Tuning an antibody Fv against ribosomal protein eL33

The target was the large ribosomal subunit protein eL33 from Candidatus Parvarchaeota.

Target sequence: MAKIVSYKRGRKTQKMNQAIASIEKVSNREEAGKYIGKRVEIAFSKTSIKGVVVKPHGNRGKVVIRFRRGLPGQAMNREIKLD

Starting Fv, numbered sequentially along each chain: VH: QVQLQESGPGLVKPSETLSLTCTVSGGSGKNSYYIWGWIRQPPGKGLEWIGSIYYSGNTAYNPSLKSRVTISVDTSKNQFSLKMNSMTAADTAVYYCARAELTSDEENPDQYFWFIDYWGQGTLVTVSS VL: QSALTQPPSVSGAPGQRVAISCTGSSANDADDFYVHWYQQLPRTAPKLLIYGSSNRASGVPDRFSGSQSGTSASLVITGLQPEDEADYFCQSYDIFDRIEVFGTGTKVTVL

Computed backbone of the complex, before any changes:
Amino acid sequence: MAKIVSYKRGRKTQKMNQAIASIEKVSNREEAGKYIGKRVEIAFSKTSIKGVVVKPHGNRGKVVIRFRRGLPGQAMNREIKLD
Amino acid sequence: QVQLQESGPGLVKPSETLSLTCTVSGGSGKNSYYIWGWIRQPPGKGLEWIGSIYYSGNTAYNPSLKSRVTISVDTSKNQFSLKMNSMTAADTAVYYCARAELTSDEENPDQYFWFIDYWGQGTLVTVSS
Amino acid sequence: QSALTQPPSVSGAPGQRVAISCTGSSANDADDFYVHWYQQLPRTAPKLLIYGSSNRASGVPDRFSGSQSGTSASLVITGLQPEDEADYFCQSYDIFDRIEVFGTGTKVTVL
């Protein structure tokens, strides 16, 4: 299980299409690296947004996820399905 | 500098399985998150991506080839491999291994992209009776 | 299957300028579209020329330049030289479906 912990906006846009996420039972950079390339999906009531883990973030097991579309403002702490 | 070298048979019979290995030598001692890929080029034609394996061990394959392709890594030997089943004459091509590096956009450092920074020399695989 | 579209060939005399287009059919917006260019000299492996749409790889002369507008990219060679006669391929990633896409390739002929 993964959760959004902060947002980033995309290149030359105001879209929040990147996020930093935590992953349950992942607490260091080496373990986070095992998720690189893993596809993710975050679901909302009538839609979902696909993403991919691109790299570890920091040394405490967080990852950077790029999403296909900008995330709505209500994505914080929302559960992310890992593929 | 990093060098990639393909090895494997140059001739494969129809319906048999191609096995190729890419040996990686050189490189940095720095942790970097690479994609390792296989690309082919039929004689006189363009480049076709076959599939890739991420640092994490996750694989991705060209949908048109997915049913007959397996890519694996042997980190103890600095090698990654291609297995392609059910070879036909249409699979005759030069096969390349390649490394892709992840970097950030200078104008938006939080945005990352991949690009191939090193190619192997290529090995011709002919499918013939 | 989506491919990046390139003209099959372009030609120019020594010293002239040639341009090669690379057009995607991807639904990605400009934020997600990075184009890389590879030069393939006759009977050799491709080598990196331009990455991230506009960055020259180490050792690439500045007569090679890349640019992008929307989902279209361009490689420009100014001061064309005989050694530039090669095949040129663009390439991008669809990172969400984990697909690598090559262009159809362009043969540059020096007259």
């Amino acid at each position: 299980m993964a959760k959004i912990v902060s947002y980033k906006r995309g290149r030359k846009t105001q879209k929040m299409n990147q996020a930093i996420a935590s992953i349950e039972k992942v607490s260091n950079r080496e373990e986070a690296g095992k998720y690189i390339g893993k596809r993710v999906e975050i679901a909302f009531s009538k839609t979902s947004i696909k993403g991919v883990v691109v790299k570890p973030h920091g040394n405490r097991g967080k990852v950077v996820i790029r999403f296909r579309r900008g995330l709505p403002g209500q994505a914080m702490n929302r559960e992310i399905k890992l593929d | 500098q990093v060098q990639l070298q393909e090895s494997g048979p140059g001739l494969v019979k129809p319906s048999e399985t191609l096995s190729l290995t890419c040996t990686v030598s050189g490189g940095s001692g720095k942790n970097s998150y690479y994609i390792w890929g296989w690309i082919r080029q039929p004689p006189g034609k363009g480049l076709e991506w076959i599939g890739s394996i991420y640092y994490s061990g996750n694989t991705a394959y060209n949908p048109s080839l997915k049913s007959r392709v397996t890519i694996s890594v042997d980190t103890s030997k600095n090698q990654f491999s291609l297995k392609m089943n059910s070879m036909t004459a249409a699979d005759t091509a030069v096969y390349y291994c390649a490394r892709a590096e992840l970097t950030s956009d200078e104008e938006n450092p939080d945005q990352y992209f991949w690009f191939i920074d090193y190619w192997g020399q290529g090995t011709l695989v002919t499918v013939s009776s | 299957q989506s491919a990046l579209t390139q003209p099959p060939s372009v030609s120019g005399a020594p010293g002239q300028r040639v341009a090669i287009s690379c057009t995607g059919s991807s639904a990605n917006d400009a934020d997600d579209f990075y184009v890389h260019w590879y030069q393939q000299l006759p009977r050799t492996a491709p080598k990196l020329l331009i990455y991230g749409s506009s960055n020259r790889a180490s050792g690439v002369p500045d007569r090679f330049s890349g640019s992008q507008s929307g989902t279209s990219a361009s490689l420009v060679i100014t001061g064309l030289q005989p050694e530039d006669e090669a095949d040129y391929f663009c390439q991008s990633y669809d990172i969400f479906d984990r697909i690598e896409v090559f262009g159809t390739g362009t043969k540059v002929t020096v007259l």

All structures and changes in binding described here were computed, not measured.

Trial 1 applied VH D105P + VL D29N + VL D31N + VL Y34H to the starting design, the initial template. VH D105 and VL D29 had formed salt bridges with target R11 and K15, respectively. VL D31 had hydrogen-bonded to target T13 and, like VL Y34, rested against target R11. Predicted affinity held about level, and the template was kept. Both bridges disappeared, but the Fv shifted and found new contacts with target G10, G33 and K34, which may have compensated.

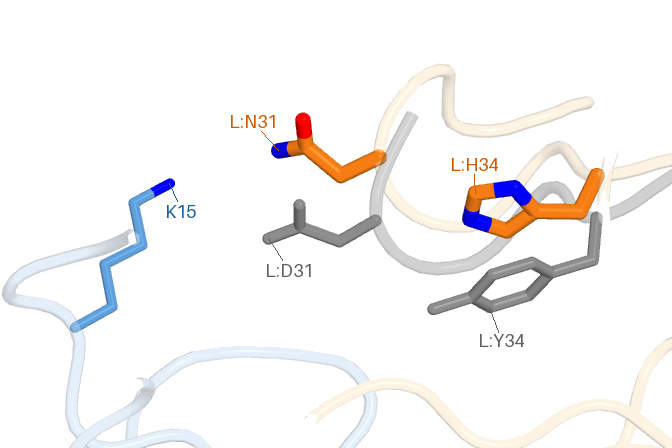
VL D31N and VL Y34H near target K15, with the old binder laid onto the new pose (old side chains gray, new ones orange, target residues blue). Dashes in these pictures mark polar contacts in a single prediction; a bond that most other predictions lack is treated as absent in the text.

Trial 2 introduced VH N108W + VH D110S + VL D32N. VH N108 had touched target G10 and R11, while VH D110 and VL D32 had paired with target K8 and R66. Predicted affinity rose, and this variant became the template. The tryptophan lay against target R11 and K12, the serine hydrogen-bonded to the backbone of target R9, and VL N32 hydrogen-bonded to target R66. Together, ring packing on long basic side chains and neutral hydrogen bonds may have outweighed the lost salt bridges.

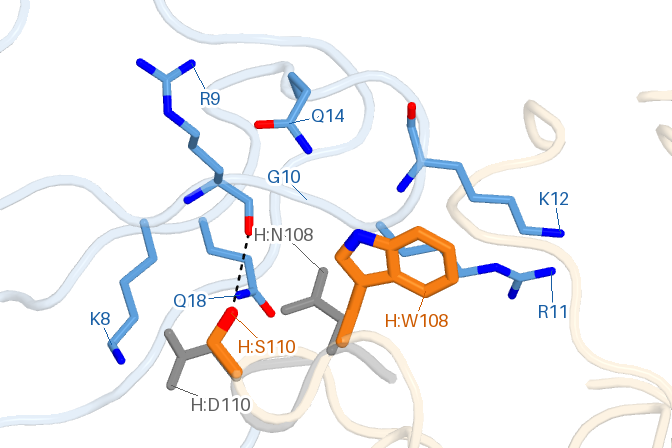
VH N108W and VH D110S with target K8, R9, R11, K12 and Q18.

In trial 3 the changes were VH Y112F + VL F33N + VL Y34H. VH Y112 had contacted target V54, K55 and R66, and both VL residues had hydrogen-bonded to target R11. The variant was inferior by the score. The phenylalanine still met target V54 and K55, but its backbone bond to target R66 was gone, and both VL positions released target R11. These lost hydrogen bonds plausibly contributed.

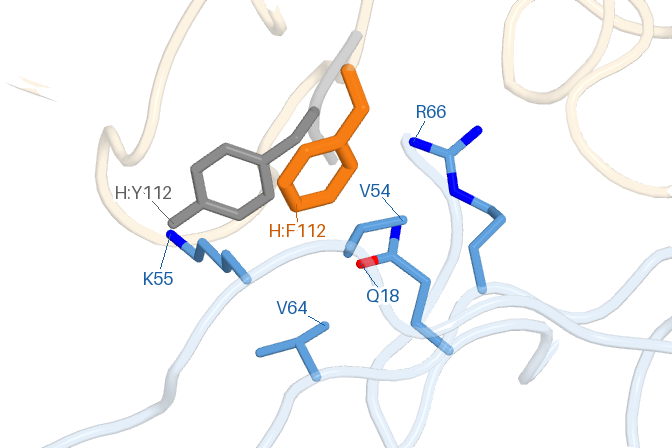
VH Y112F with target Q18, V54, K55 and R66.

Trial 4 combined VH S32F + VH S56G + VH W108D + VH P109R. VH S32 and P109 had lacked steady contacts, VH S56 had touched target K34 and I36, and VH W108 had lain against target R11 and K12. The set was predicted to be helpful and became the template. In a shifted pose, VH F32 covered target G33, I36 and P56, while the other new residues made little contact. Burial of this nonpolar patch was a likely benefit, although no change was tested alone.

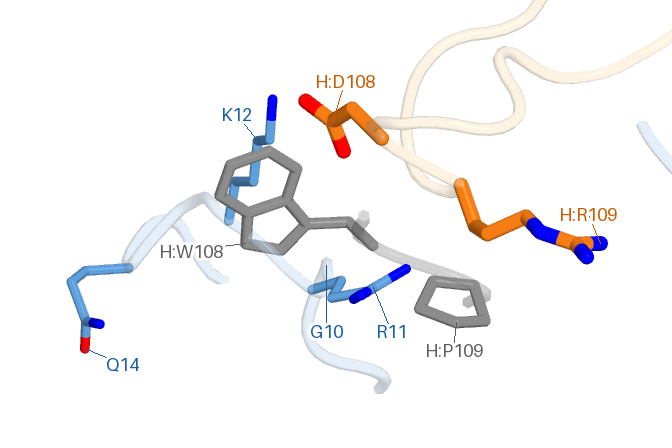
VH W108D and VH P109R with target G10, R11, K12 and Q14.

Trial 5 tested VH Y112T + VL F96D + VL R98D. VH Y112 had hydrogen-bonded to target Q18 and leaned on V54 and R66. VL F96 had spanned target G51, V52 and R66 through R68, and VL R98 had bonded to the backbone of target G37, close to R39. Predicted affinity fell. The Fv moved and VL D98 gained a salt bridge with target R39, but this apparently could not repay the loss of the VL F96 packing and the bonds to target Q18 and G37.

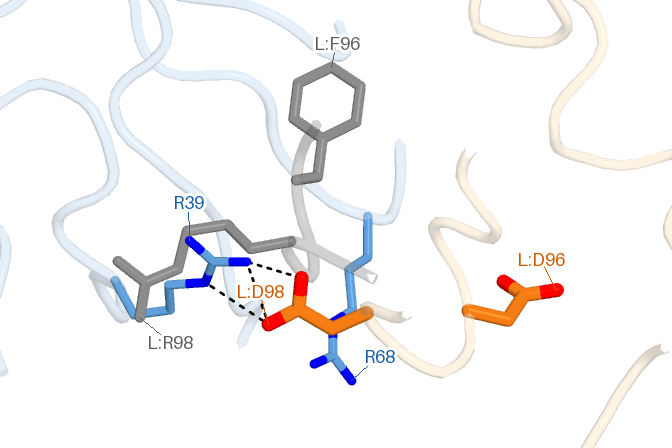
VL F96D and VL R98D with target R39 and R68, the old binder laid onto the new pose.

Trial 6 made VH Y33L + VH D108S + VL F96L. VH Y33 had rested on target I36, K55 and P56, VH D108 had no steady partner, and VL F96 had covered the surface around target F67. The combination was predicted to be very harmful. No reliable pose emerged, so contacts could not explain the result, though replacing two aromatic rings with smaller leucines may have cost packing.

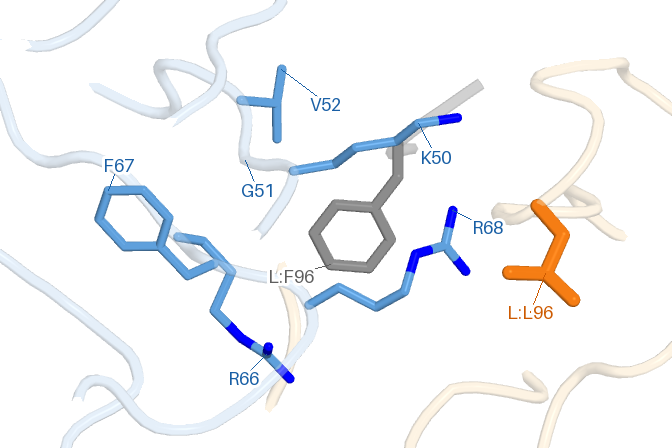
VL F96L laid onto the earlier design's pose, with target G51, V52, R66, F67 and R68.

Trial 7 brought in VH R109Q + VL N32K + VL R98K. VH R109 had only grazed target Q18, whereas VL N32 and R98 had hydrogen-bonded to target R66 and the G37 backbone. Predicted affinity fell sharply. The glutamine gained a backbone bond to target Q18, but neither lysine kept its predecessor's hydrogen bond, and VL D97 lost its salt bridge to target K50. VL K98 probably retained the repulsion from target R39 without arginine's compensating bond.

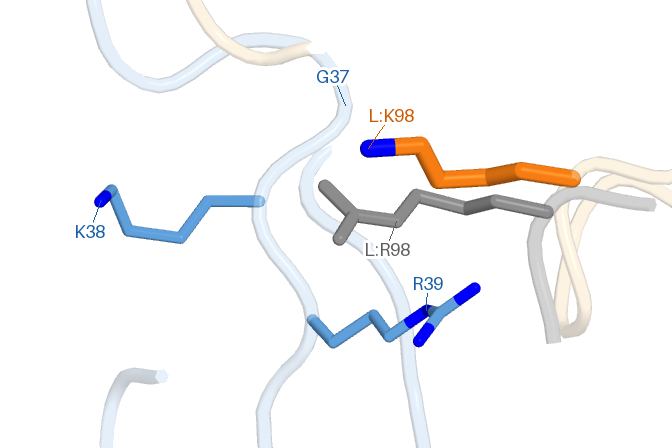
VL R98K with target G37, K38 and R39.

Trial 8 comprised VH Y54H + VH Y112G + VL D29N. In the template, VH Y54 touched target G37, VH Y112 engaged target Q18, V54 and R66, and VL D29 paired with target R68. By the score, the variant was far inferior. The histidine bonded to the backbone of target I36, but the glycine scarcely reached target V54, the salt bridge vanished and the pose shifted. Removing the VH Y112 side chain may have deprived the interface of a central support.

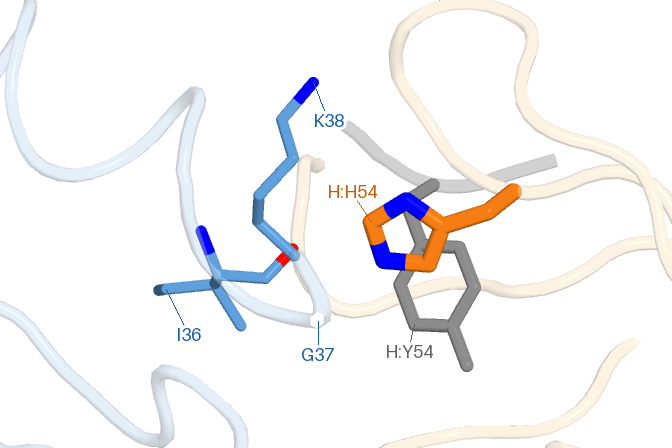
VH Y54H with target I36, G37 and K38.

Trial 9 examined VH N31Y + VH F32I + VH S110N. VH N31 had no steady contact, VH F32 had covered target G33, I36 and P56, and VH S110 had met target Q18 and R66. The changes were predicted to be harmless but were not adopted. The tyrosine found no partner, and the asparagine added a hydrogen bond to target Q18. Isoleucine covered the same patch as phenylalanine, suggesting that a ring was unnecessary there.

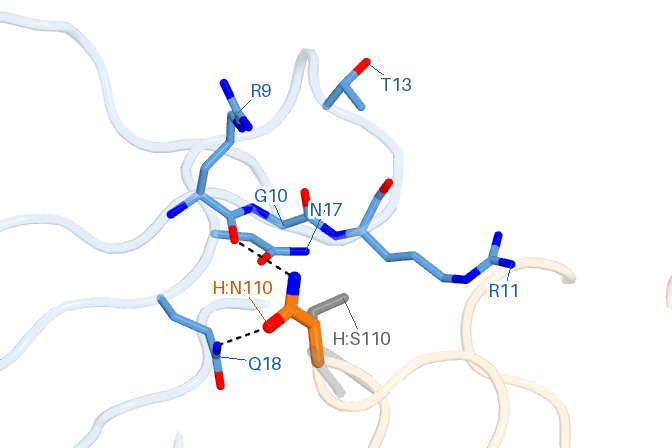
VH S110N with target R9, G10, R11, N17 and Q18.

For trial 10 the changes were VH Y33S + VH Q111R + VL I95L. VH Y33 had contacted target I36, K55 and P56, VH Q111 had hydrogen-bonded to target R66, and VL I95 had touched target V52. Predicted affinity hardly moved, and the template stood. The serine and arginine made only glancing contact, while the leucine reached both target V52 and R66. Either the lost contacts mattered little or the leucine offset them.

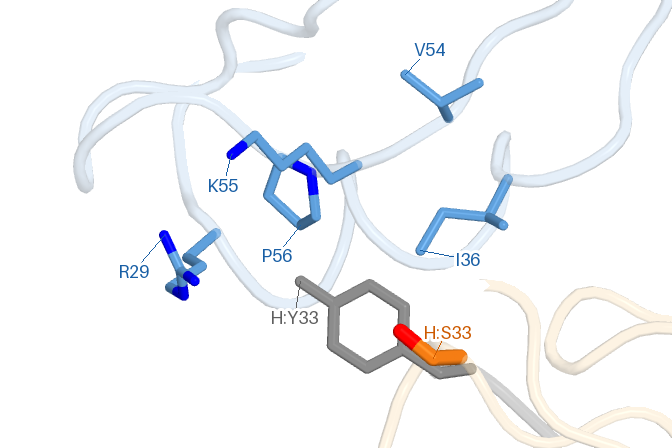
VH Y33S with target R29, I36, K55 and P56.

Trial 11 joined VH Y33G + VH F115Y + VL Y93F. Of the old residues, only VH Y33 had steadily touched the target, at I36, K55 and P56. The variant was neither superior nor inferior by the score and was set aside. The glycine barely reached target I36, but VH W114 now leaned on that residue, perhaps compensating. This tolerance suggested that the loss in trial 6 owed more to VL F96L than to removing the VH Y33 ring.

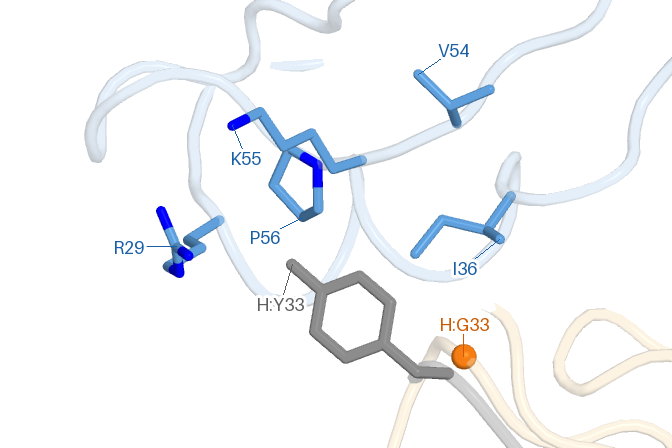
VH Y33G with target R29, I36, K55 and P56.

Trial 12 tested VH F32M + VL A30K + VL I95L. VH F32 had lain over target G33, I36 and P56, VL A30 had no steady partner, and VL I95 had met target V52. Superior by the score, this variant became the template. Methionine and leucine kept the same partners, the lysine found none, and VH Y55 gained packing against target E30. The contacts did not clearly explain the gain, though flexible methionine may have fitted its patch more closely.

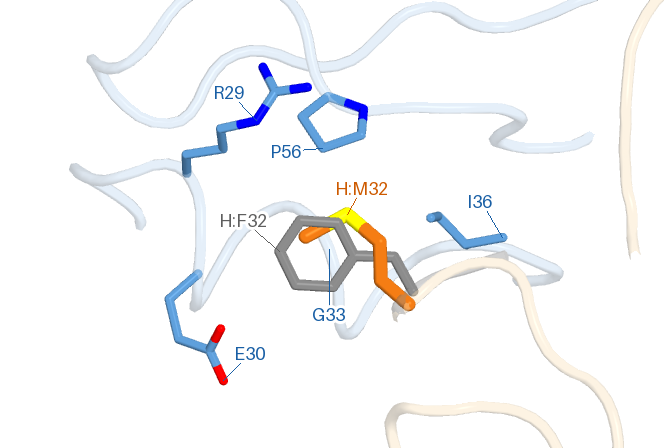
VH F32M with target E30, G33, I36 and P56.

Trial 13 introduced VH Y54W + VH Y55W + VH Y112S. VH Y54 had touched target G37, VH Y55 had lain along the target helix at E30, G33 and K34, and VH Y112 had engaged target Q18, V54 and R66. The set was predicted to be harmful. VH W54 added contact with target I36, but VH W55 and M32 lost their contacts, perhaps because the larger rings crowded the site. The serine hydrogen-bonded to target Q18 and R66 without replacing tyrosine's packing.

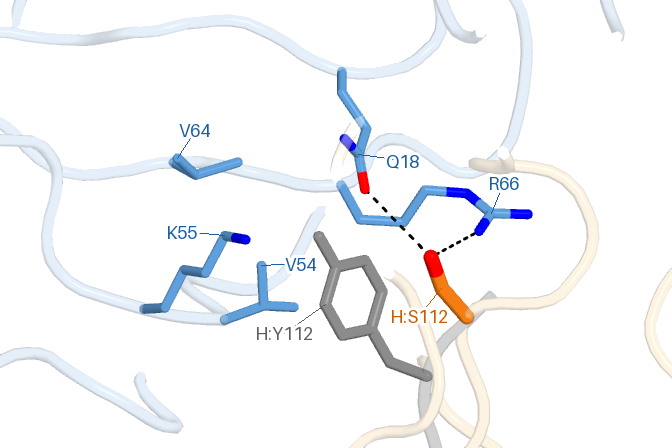
VH Y112S with target Q18, V54 and R66.

Trial 14 combined VH N58R + VH E107Q + VH Y112I. VH N58 had bonded to the backbone of target I36, VH E107 had paired with target K12, and VH Y112 had held target Q18, V54 and R66. A fall in predicted affinity followed. The arginine bonded to the backbone of target K34 but sat near positively charged K38, the glutamine lost the salt bridge, and the isoleucine kept only target V54. Poorer charge matching and reduced contact probably both played a part.

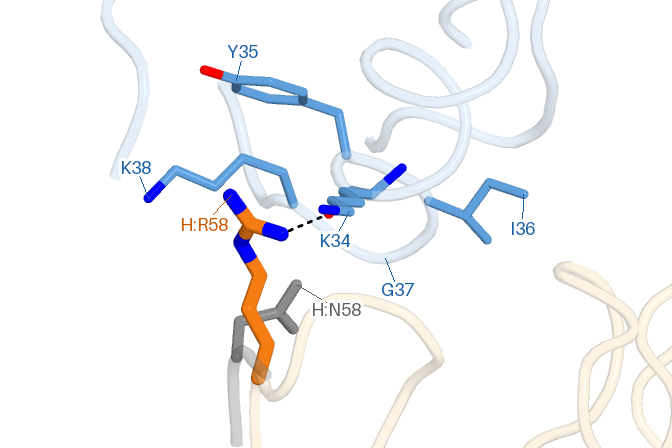
VH N58R with target K34, I36 and K38.

Trial 15 made VH Y54R + VH Y112A + VL F96W. VH Y54 had met target G37, VH Y112 had contacted target Q18, V54 and R66, and VL F96 had covered target G51 and R66 through R68. Predicted affinity fell steeply. The arginine and tryptophan preserved their positions' contacts, but the alanine only brushed target R66, and VH Y55 let go of target E30. Losing VH Y112 and adding positive charge against a basic surface were plausible causes.

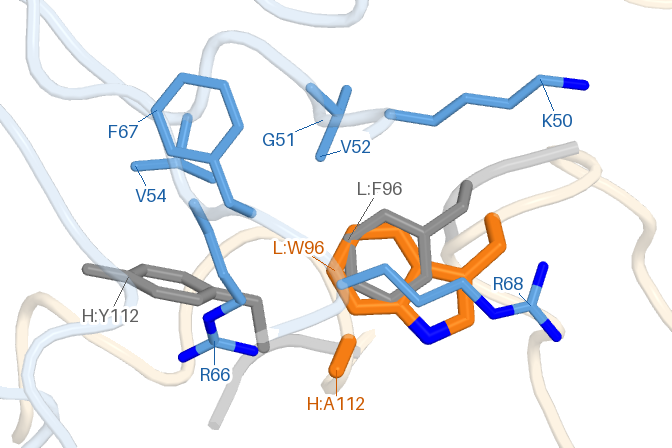
VL F96W and VH Y112A with target G51, V52, V54, R66, F67 and R68.

The best design came from trial 12 and was far superior to the start by the score, with moderate confidence in its predicted interface. It carried VH S32M + VH S56G + VH N108D + VH P109R + VH D110S + VL A30K + VL D32N + VL I95L.

Final sequence: VH: QVQLQESGPGLVKPSETLSLTCTVSGGSGKNMYYIWGWIRQPPGKGLEWIGSIYYGGNTAYNPSLKSRVTISVDTSKNQFSLKMNSMTAADTAVYYCARAELTSDEEDRSQYFWFIDYWGQGTLVTVSS VL: QSALTQPPSVSGAPGQRVAISCTGSSANDKDNFYVHWYQQLPRTAPKLLIYGSSNRASGVPDRFSGSQSGTSASLVITGLQPEDEADYFCQSYDLFDRIEVFGTGTKVTVL

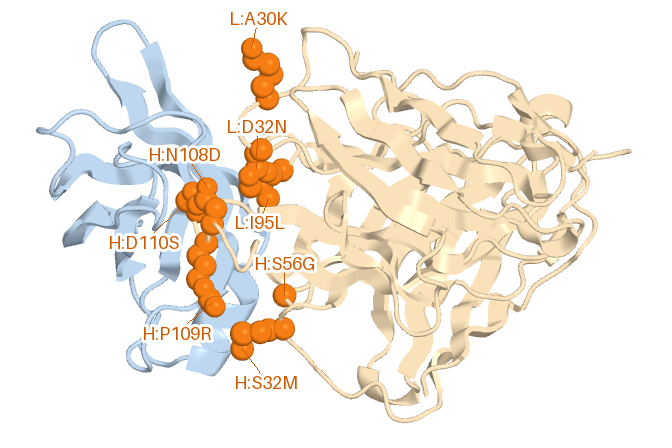
The whole final complex, with the target pale blue, the binder pale orange and side chains that differ from the start as orange spheres.

Because changes always came in groups, the preferences at single positions remained inferences. The predictions favored a nonpolar side chain at VH 32 over target G33, I36 and P56, tyrosine at VH 112 against target Q18, V54 and R66, and phenylalanine at VL 96 beside target G51 and R66 through R68. Around these, they favored keeping VH Y55 on the target helix, VH N58 and VL R98 bonded to the target backbone at I36 and G37, and acidic VH E107 and VL D97 opposite target K12, K50 and R68. VH 33 tolerated small residues, and several other salt bridges appeared dispensable. The changes to avoid were replacements of VH Y54, VH Y112, VL F96 or VL R98, since every variant containing one had lower predicted affinity, even when the substitution was conservative.